Target, bacterial pyridoxal phosphate homeostasis protein: MNIQDNLAAINGRILQACQRADRDPNEVRLVAVSKTKPAAMIEEAAAVGQHLFGESYAQEFSAKFDQLGTAVDWHFIGGLQTNKVKYLRGKVSLIHSVDRLSLAREINRQWAKVDQVANILIQLNLGAEASKSGAGEAELEQLLRQVAELPNLHIRGLMALPPYLDDPEEVRPYFRQLRQLSEAMKARQIPGIELQELSMGMSHDFEVAIEEGATLVRVGSAIFGTRS

Starting minibinder: DKFVERLDPNMSEEEAEKFFEEVLDYIDEELEKAKGGGAEEFEKAVAKLEDLIEKLKKKIPKDNEEYQGLISLLFLVLASYEKNYKNK

All structures and binding effects here are model predictions, and experiments might show otherwise.

## Step 1: Asp28Leu

Once Asp28Leu is made, the binder is predicted to grip the target more loosely than the starting design does. Asp28, on binder helix 2, hydrogen-bonds to target Tyr87. Leucine cannot make that bond, which may be why the variant has no reliable pose. The starting design remains the current lead.

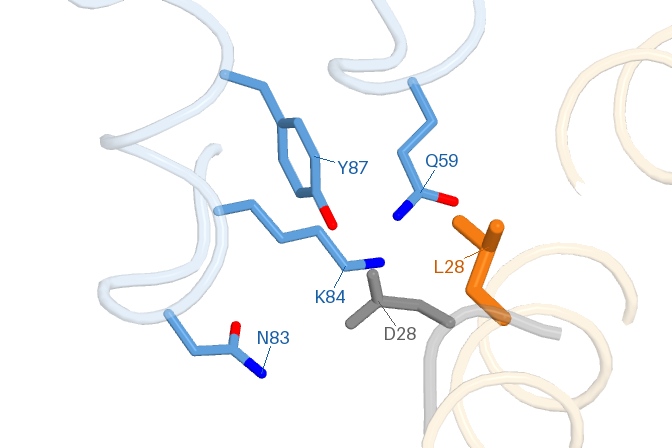
Asp28Leu near target Gln59, Lys84 and Tyr87, with the old side chain gray, the new one orange and target residues blue. Here and below, any dashes link polar atoms that lie close in one sampled model; the text counts only contacts that most of the models share.

## Step 2: Glu17Lys and Tyr81Gly

With Glu17Lys and Tyr81Gly, predicted binding weakens. Glu17 on helix 2 forms a salt bridge with target Lys35, while Tyr81 on helix 4 packs against and hydrogen-bonds to target Tyr87. One substitution brings like charges together and the other removes a ring, so either could be responsible. The pose is uncertain, and both are dropped.

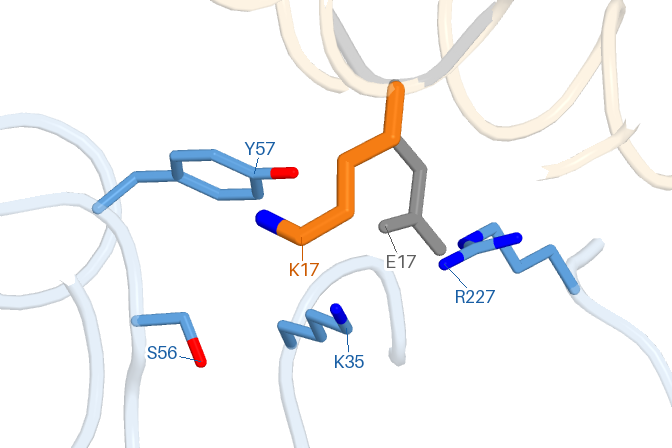
Glu17Lys, laid onto the earlier pose, near target Lys35 and Tyr57.

## Step 3: Val77Asn

Where Val77Asn is made, the binder's computed affinity slips. Val77 on helix 4 rests against target Gln59, and a polar amide probably suits that packing role less well. No dependable pose emerges, and valine stays.

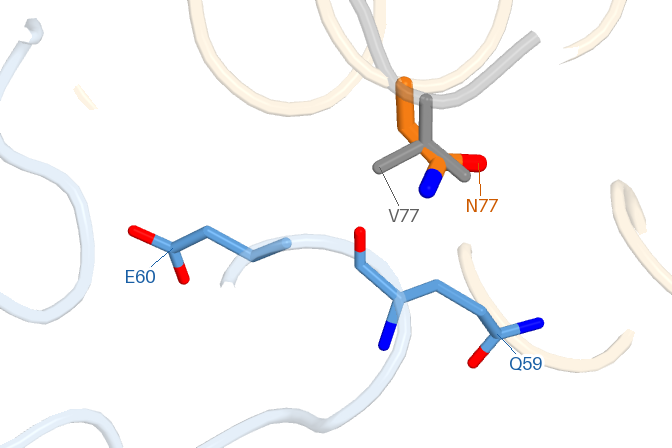
Val77Asn beside target Gln59 and Glu60.

## Step 4: Asp28Glu

Once Asp28Glu is made, the modelled grip is looser than the current lead's. Glutamate keeps the charge but reaches one carbon farther, perhaps too far for the hydrogen bond to target Tyr87, though the pose is too uncertain to tell. Asp28 is retained.

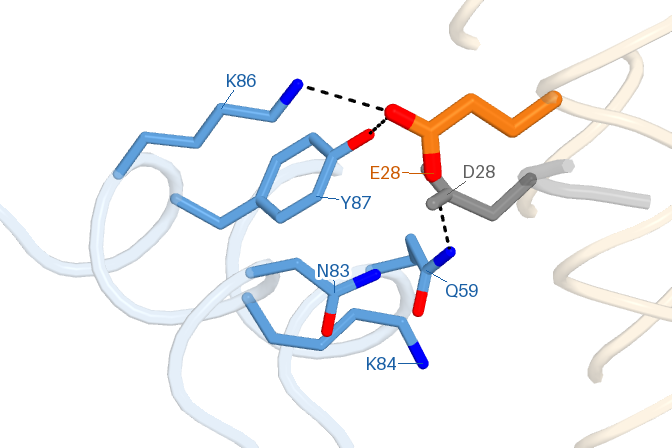
Asp28Glu near target Gln59, Lys84 and Tyr87.

## Step 5: Glu17Trp

With Glu17Trp, binding is predicted to weaken. A bulky ring replaces the salt-bridge partner of target Lys35 and may be hard to accommodate there. The variant cannot be placed with confidence and is discarded.

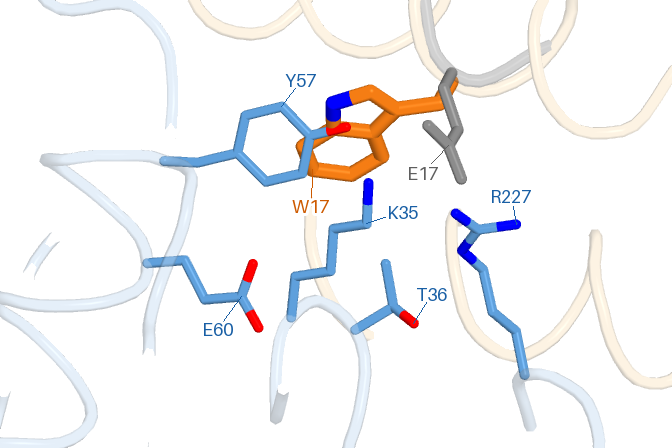
Glu17Trp, laid onto the earlier pose, near target Lys35, Thr36 and Tyr57.

## Step 6: Glu13Ser

Where Glu13Ser is made, computed affinity is preserved. Neither side chain at this helix 2 position makes lasting contact with the target, so the current lead stands.

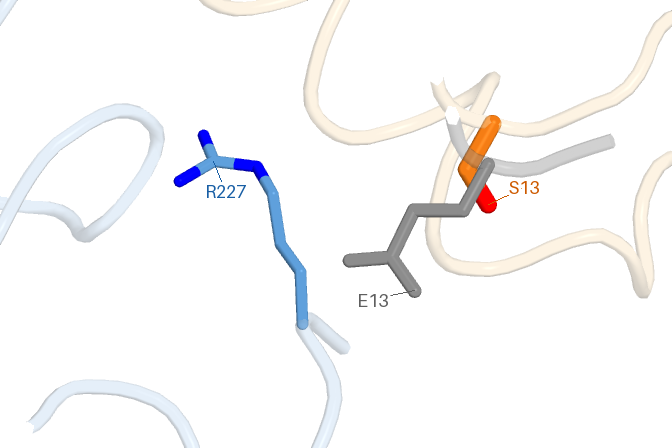
Glu13Ser with target Arg227.

## Step 7: Leu73Ile and Tyr81His

Once Leu73Ile and Tyr81His are made, the binder is expected to grip more tightly than the current lead. On helix 4, Ile73 keeps leucine's packing against target Thr36 and Glu60 and adds Tyr57, while His81 gives up tyrosine's contacts with target Tyr87. Elsewhere, binder Asp28 gains a hydrogen bond to target Gln59, and Glu17 loses its salt bridge.

Isoleucine's branched shape may fit this patch better, but the two effects cannot be separated. Both substitutions are carried forward.

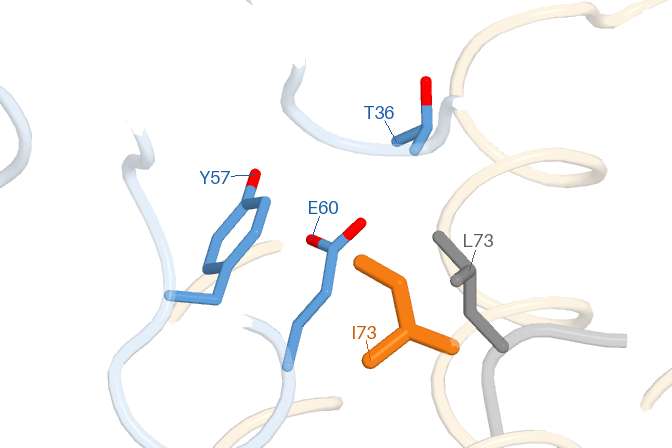
Leu73Ile among target Thr36, Tyr57 and Glu60.

## Step 8: Asp25Glu and Leu76Met

With Asp25Glu and Leu76Met, predicted binding weakens sharply. In the current lead, Asp25 on helix 2 forms a salt bridge with target Lys84, and Leu76 on helix 4 packs against target Ala63. Both replacements are longer and more flexible, and either might upset a close fit. No reliable pose remains, and the pair is dropped.

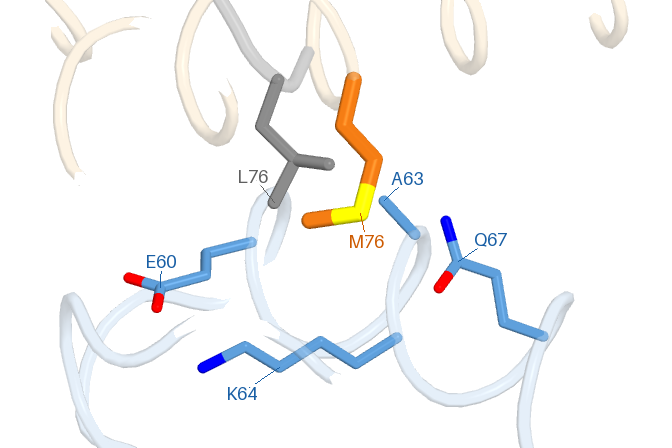
Leu76Met near target Ala63, Lys64 and Gln67.

## Step 9: Lys58Arg and Leu70Val

Where Lys58Arg and Leu70Val are made, computed affinity climbs. Position 58, on helix 3, has no stable target contact before or after. On helix 4, Leu70 lies against target Tyr57, whereas the shorter Val70 meets Thr36. Binder Glu17 and Ile73 lose their contacts with Tyr57, binder Phe20 now packs against it, and Glu17 regains its salt bridge to target Lys35.

This repacking is a plausible source of the gain, although neither substitution is tested alone. Both enter the current lead.

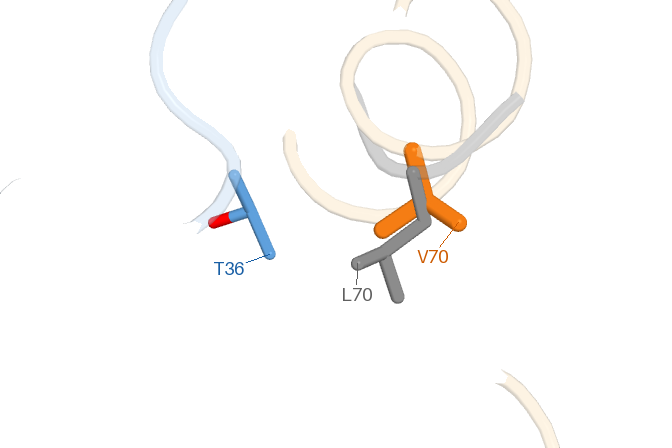
Leu70Val beside target Thr36, with the old binder laid onto the new pose.

## Step 10: Val70Ile

Once Val70Ile is made, the predicted grip is about as tight as the current lead's. Both branched side chains pack against target Thr36, and the extra carbon finds no new partner. Val70 stays.

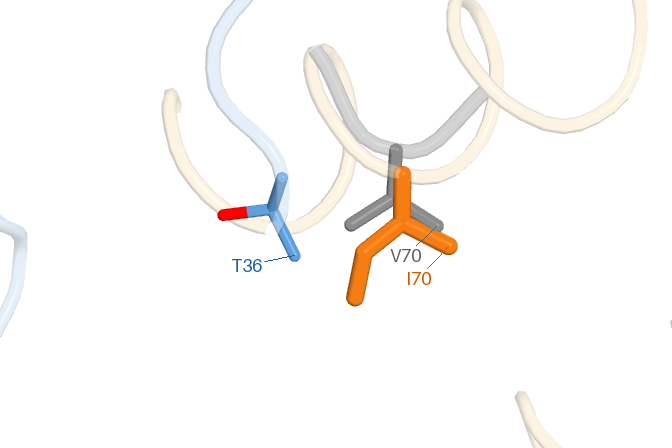
Val70Ile beside target Thr36.

## Step 11: Phe20Tyr

With Phe20Tyr, modelled binding improves. The ring on helix 2 still lies against target Tyr57, but now also touches Thr36 and hydrogen-bonds to Glu60. Binder Ile73 adds packing on target Lys37. The hydroxyl likely helps by offering a donor to the target's carboxylate while the ring keeps its packing. Tyr20 joins the current lead.

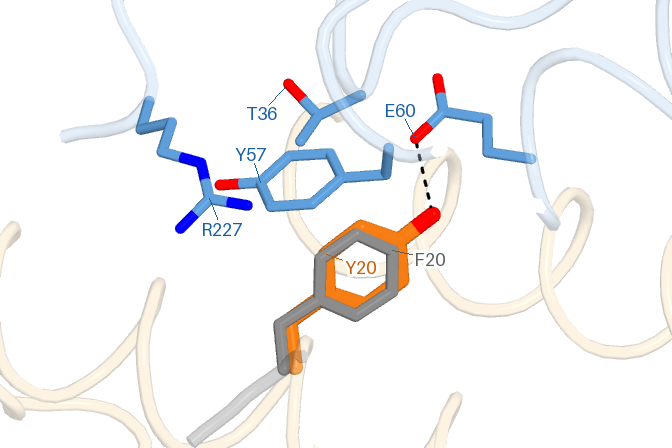
Phe20Tyr among target Thr36, Tyr57 and Glu60.

## Step 12: Tyr20Gln

Where Tyr20Gln is made, predicted affinity falls steeply. Glutamine keeps the hydrogen bond to target Glu60 but loses the packing on Thr36 and Tyr57, and binder Leu24 also loses contact with target Tyr57 and Gln59. The hydrogen bond alone appears insufficient without the ring's broad surface. Tyr20 is retained.

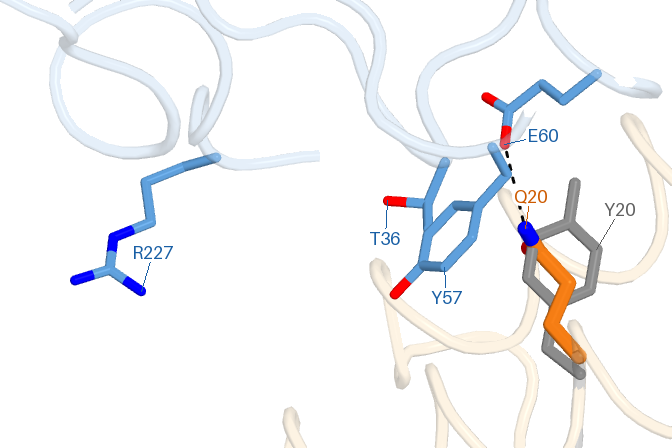
Tyr20Gln near target Thr36, Tyr57 and Glu60.

## Step 13: Glu17Pro

Once Glu17Pro is made, the binder is expected to hold on about as tightly as the current lead. The salt bridge to target Lys35 disappears, proline only grazes target Tyr57, and binder Val77 loses its packing on target Gln59. The bridge thus seems dispensable in this design, suggesting that the earlier trouble with tryptophan owed more to bulk. With no gain, Glu17 stays.

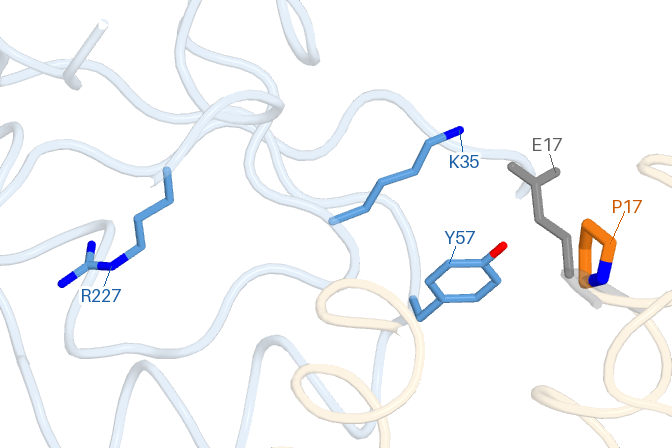
Glu17Pro near target Lys35 and Tyr57.

## Step 14: Gly69Asn

With Gly69Asn, predicted binding improves. In the current lead, Gly69 on helix 4 has no lasting target contact. Asparagine supplies a side chain that packs against target Pro38, probably extending the interface along the loop that binder Val70 and Ile73 already touch. Asn69 is carried forward.

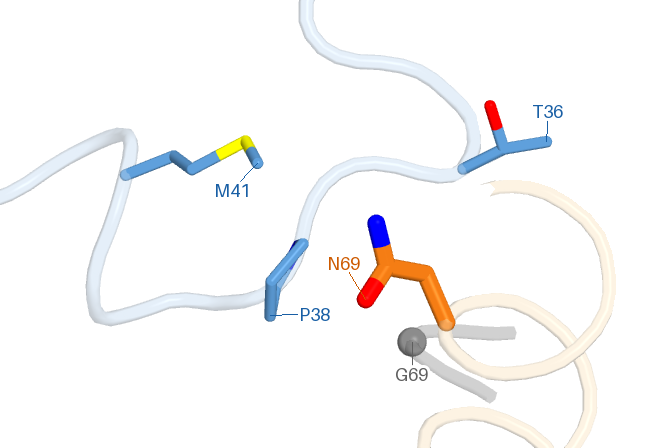
Gly69Asn near target Thr36, Pro38 and Met41.

## Step 15: Tyr20Phe and Glu66Ala

Where Tyr20Phe and Glu66Ala are made, computed affinity slips. Phe20 packs against target Thr36, Tyr57 and Glu60 but cannot hydrogen-bond to Glu60. On helix 4, Glu66 only brushes target Thr36, and Ala66 only brushes Arg227. The missing hydroxyl is the likelier cause, in line with step 11, though alanine may contribute. Neither is kept.

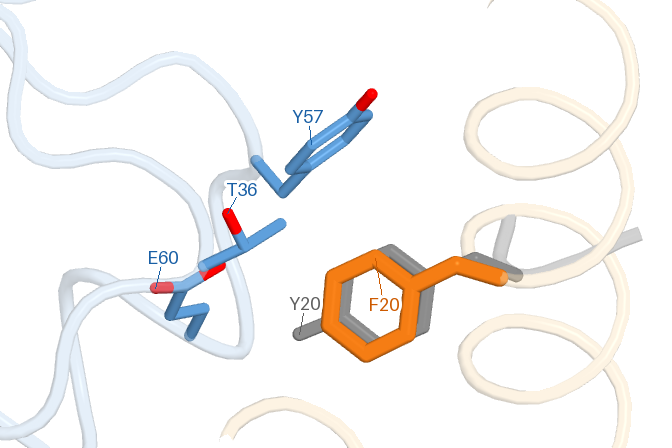
Tyr20Phe among target Thr36, Tyr57 and Glu60.

## Step 16: Asn64Lys

Once Asn64Lys is made, the modelled grip matches the current lead's closely. Asn64 sits in a binder loop with no steady partner on the target, and lysine merely skims target Ser228. The substitution is not adopted.

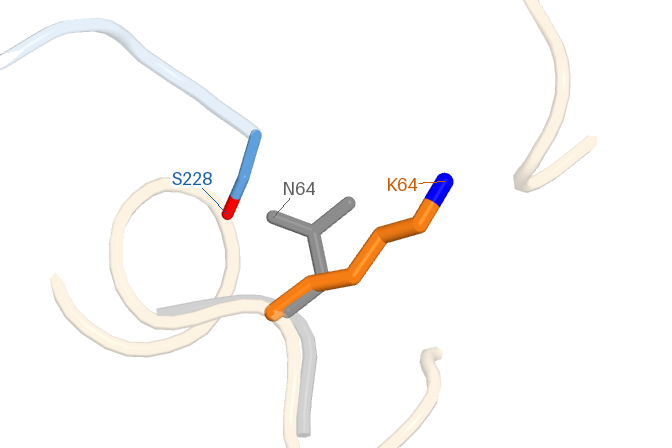
Asn64Lys near target Ser228.

## Step 17: Lys35Glu and Asn64Lys

With Lys35Glu and Asn64Lys, predicted binding holds steady. Neither the binder's own position 35, on helix 2, nor its loop position 64 keeps contact with the target before or after, which probably explains why the charge changes matter so little. The current lead is unchanged.

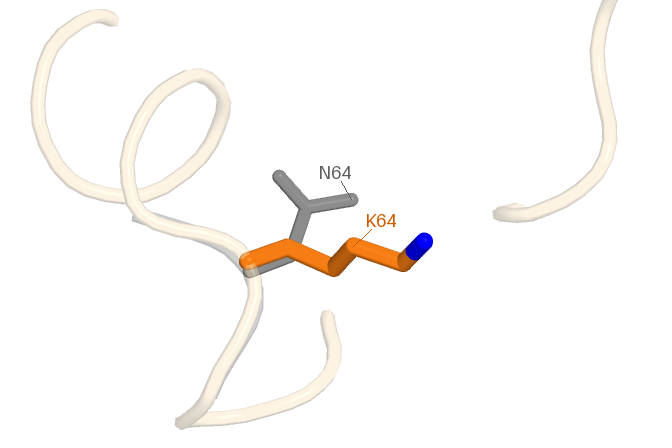
Asn64Lys, with no target residue close enough to be drawn.

## The final design

The best design comes from step 14 and carries Phe20Tyr, Lys58Arg, Gly69Asn, Leu70Val, Leu73Ile and Tyr81His. It is predicted to bind far better than the starting design, with a confidently modelled interface.

Final sequence: DKFVERLDPNMSEEEAEKFYEEVLDYIDEELEKAKGGGAEEFEKAVAKLEDLIEKLKRKIPKDNEEYQNVISILFLVLASHEKNYKNK

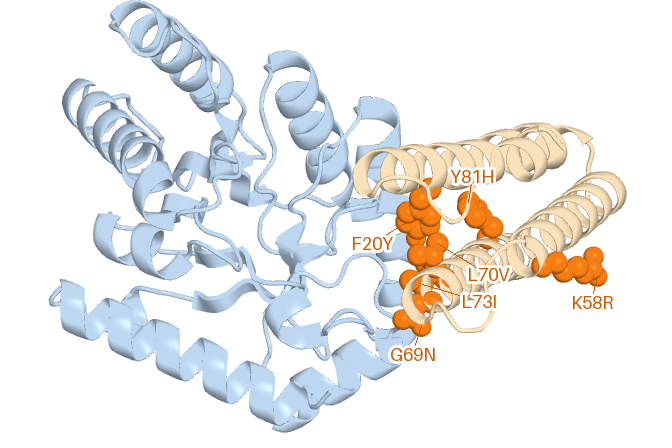
The final complex, with the target pale blue, the binder pale orange and side chains that differ from the start as orange spheres.

## What this target wants

On binder helix 2, the predictions favor tyrosine at position 20, with its ring against target Tyr57 and its hydroxyl bonded to Glu60. Binder Glu21 and Leu24 also pack around Tyr57. Short acidic side chains suit the neighboring polar patch, where binder Asp25 pairs with target Lys84, Asp28 hydrogen-bonds to Tyr87, and both bond to Gln59.

On helix 4, they favor branched hydrophobic residues: valine or isoleucine at 70 against target Thr36, Ile73 against Thr36, Lys37 and Glu60, and Leu76 and Val77 over Ala63. At either end, binder Asn69 packs on target Pro38 and Ser80 hydrogen-bonds to target Asp66.

The predictions argue against losing the ring or hydroxyl at binder position 20, leucine or glutamate at 28, asparagine at 77 and tryptophan at 17. Lengthening residues 25 and 76 together is also disfavored, as is combining Lys17 with Gly81. The substitutions tried at binder positions 13, 35 and 64 make little predicted difference.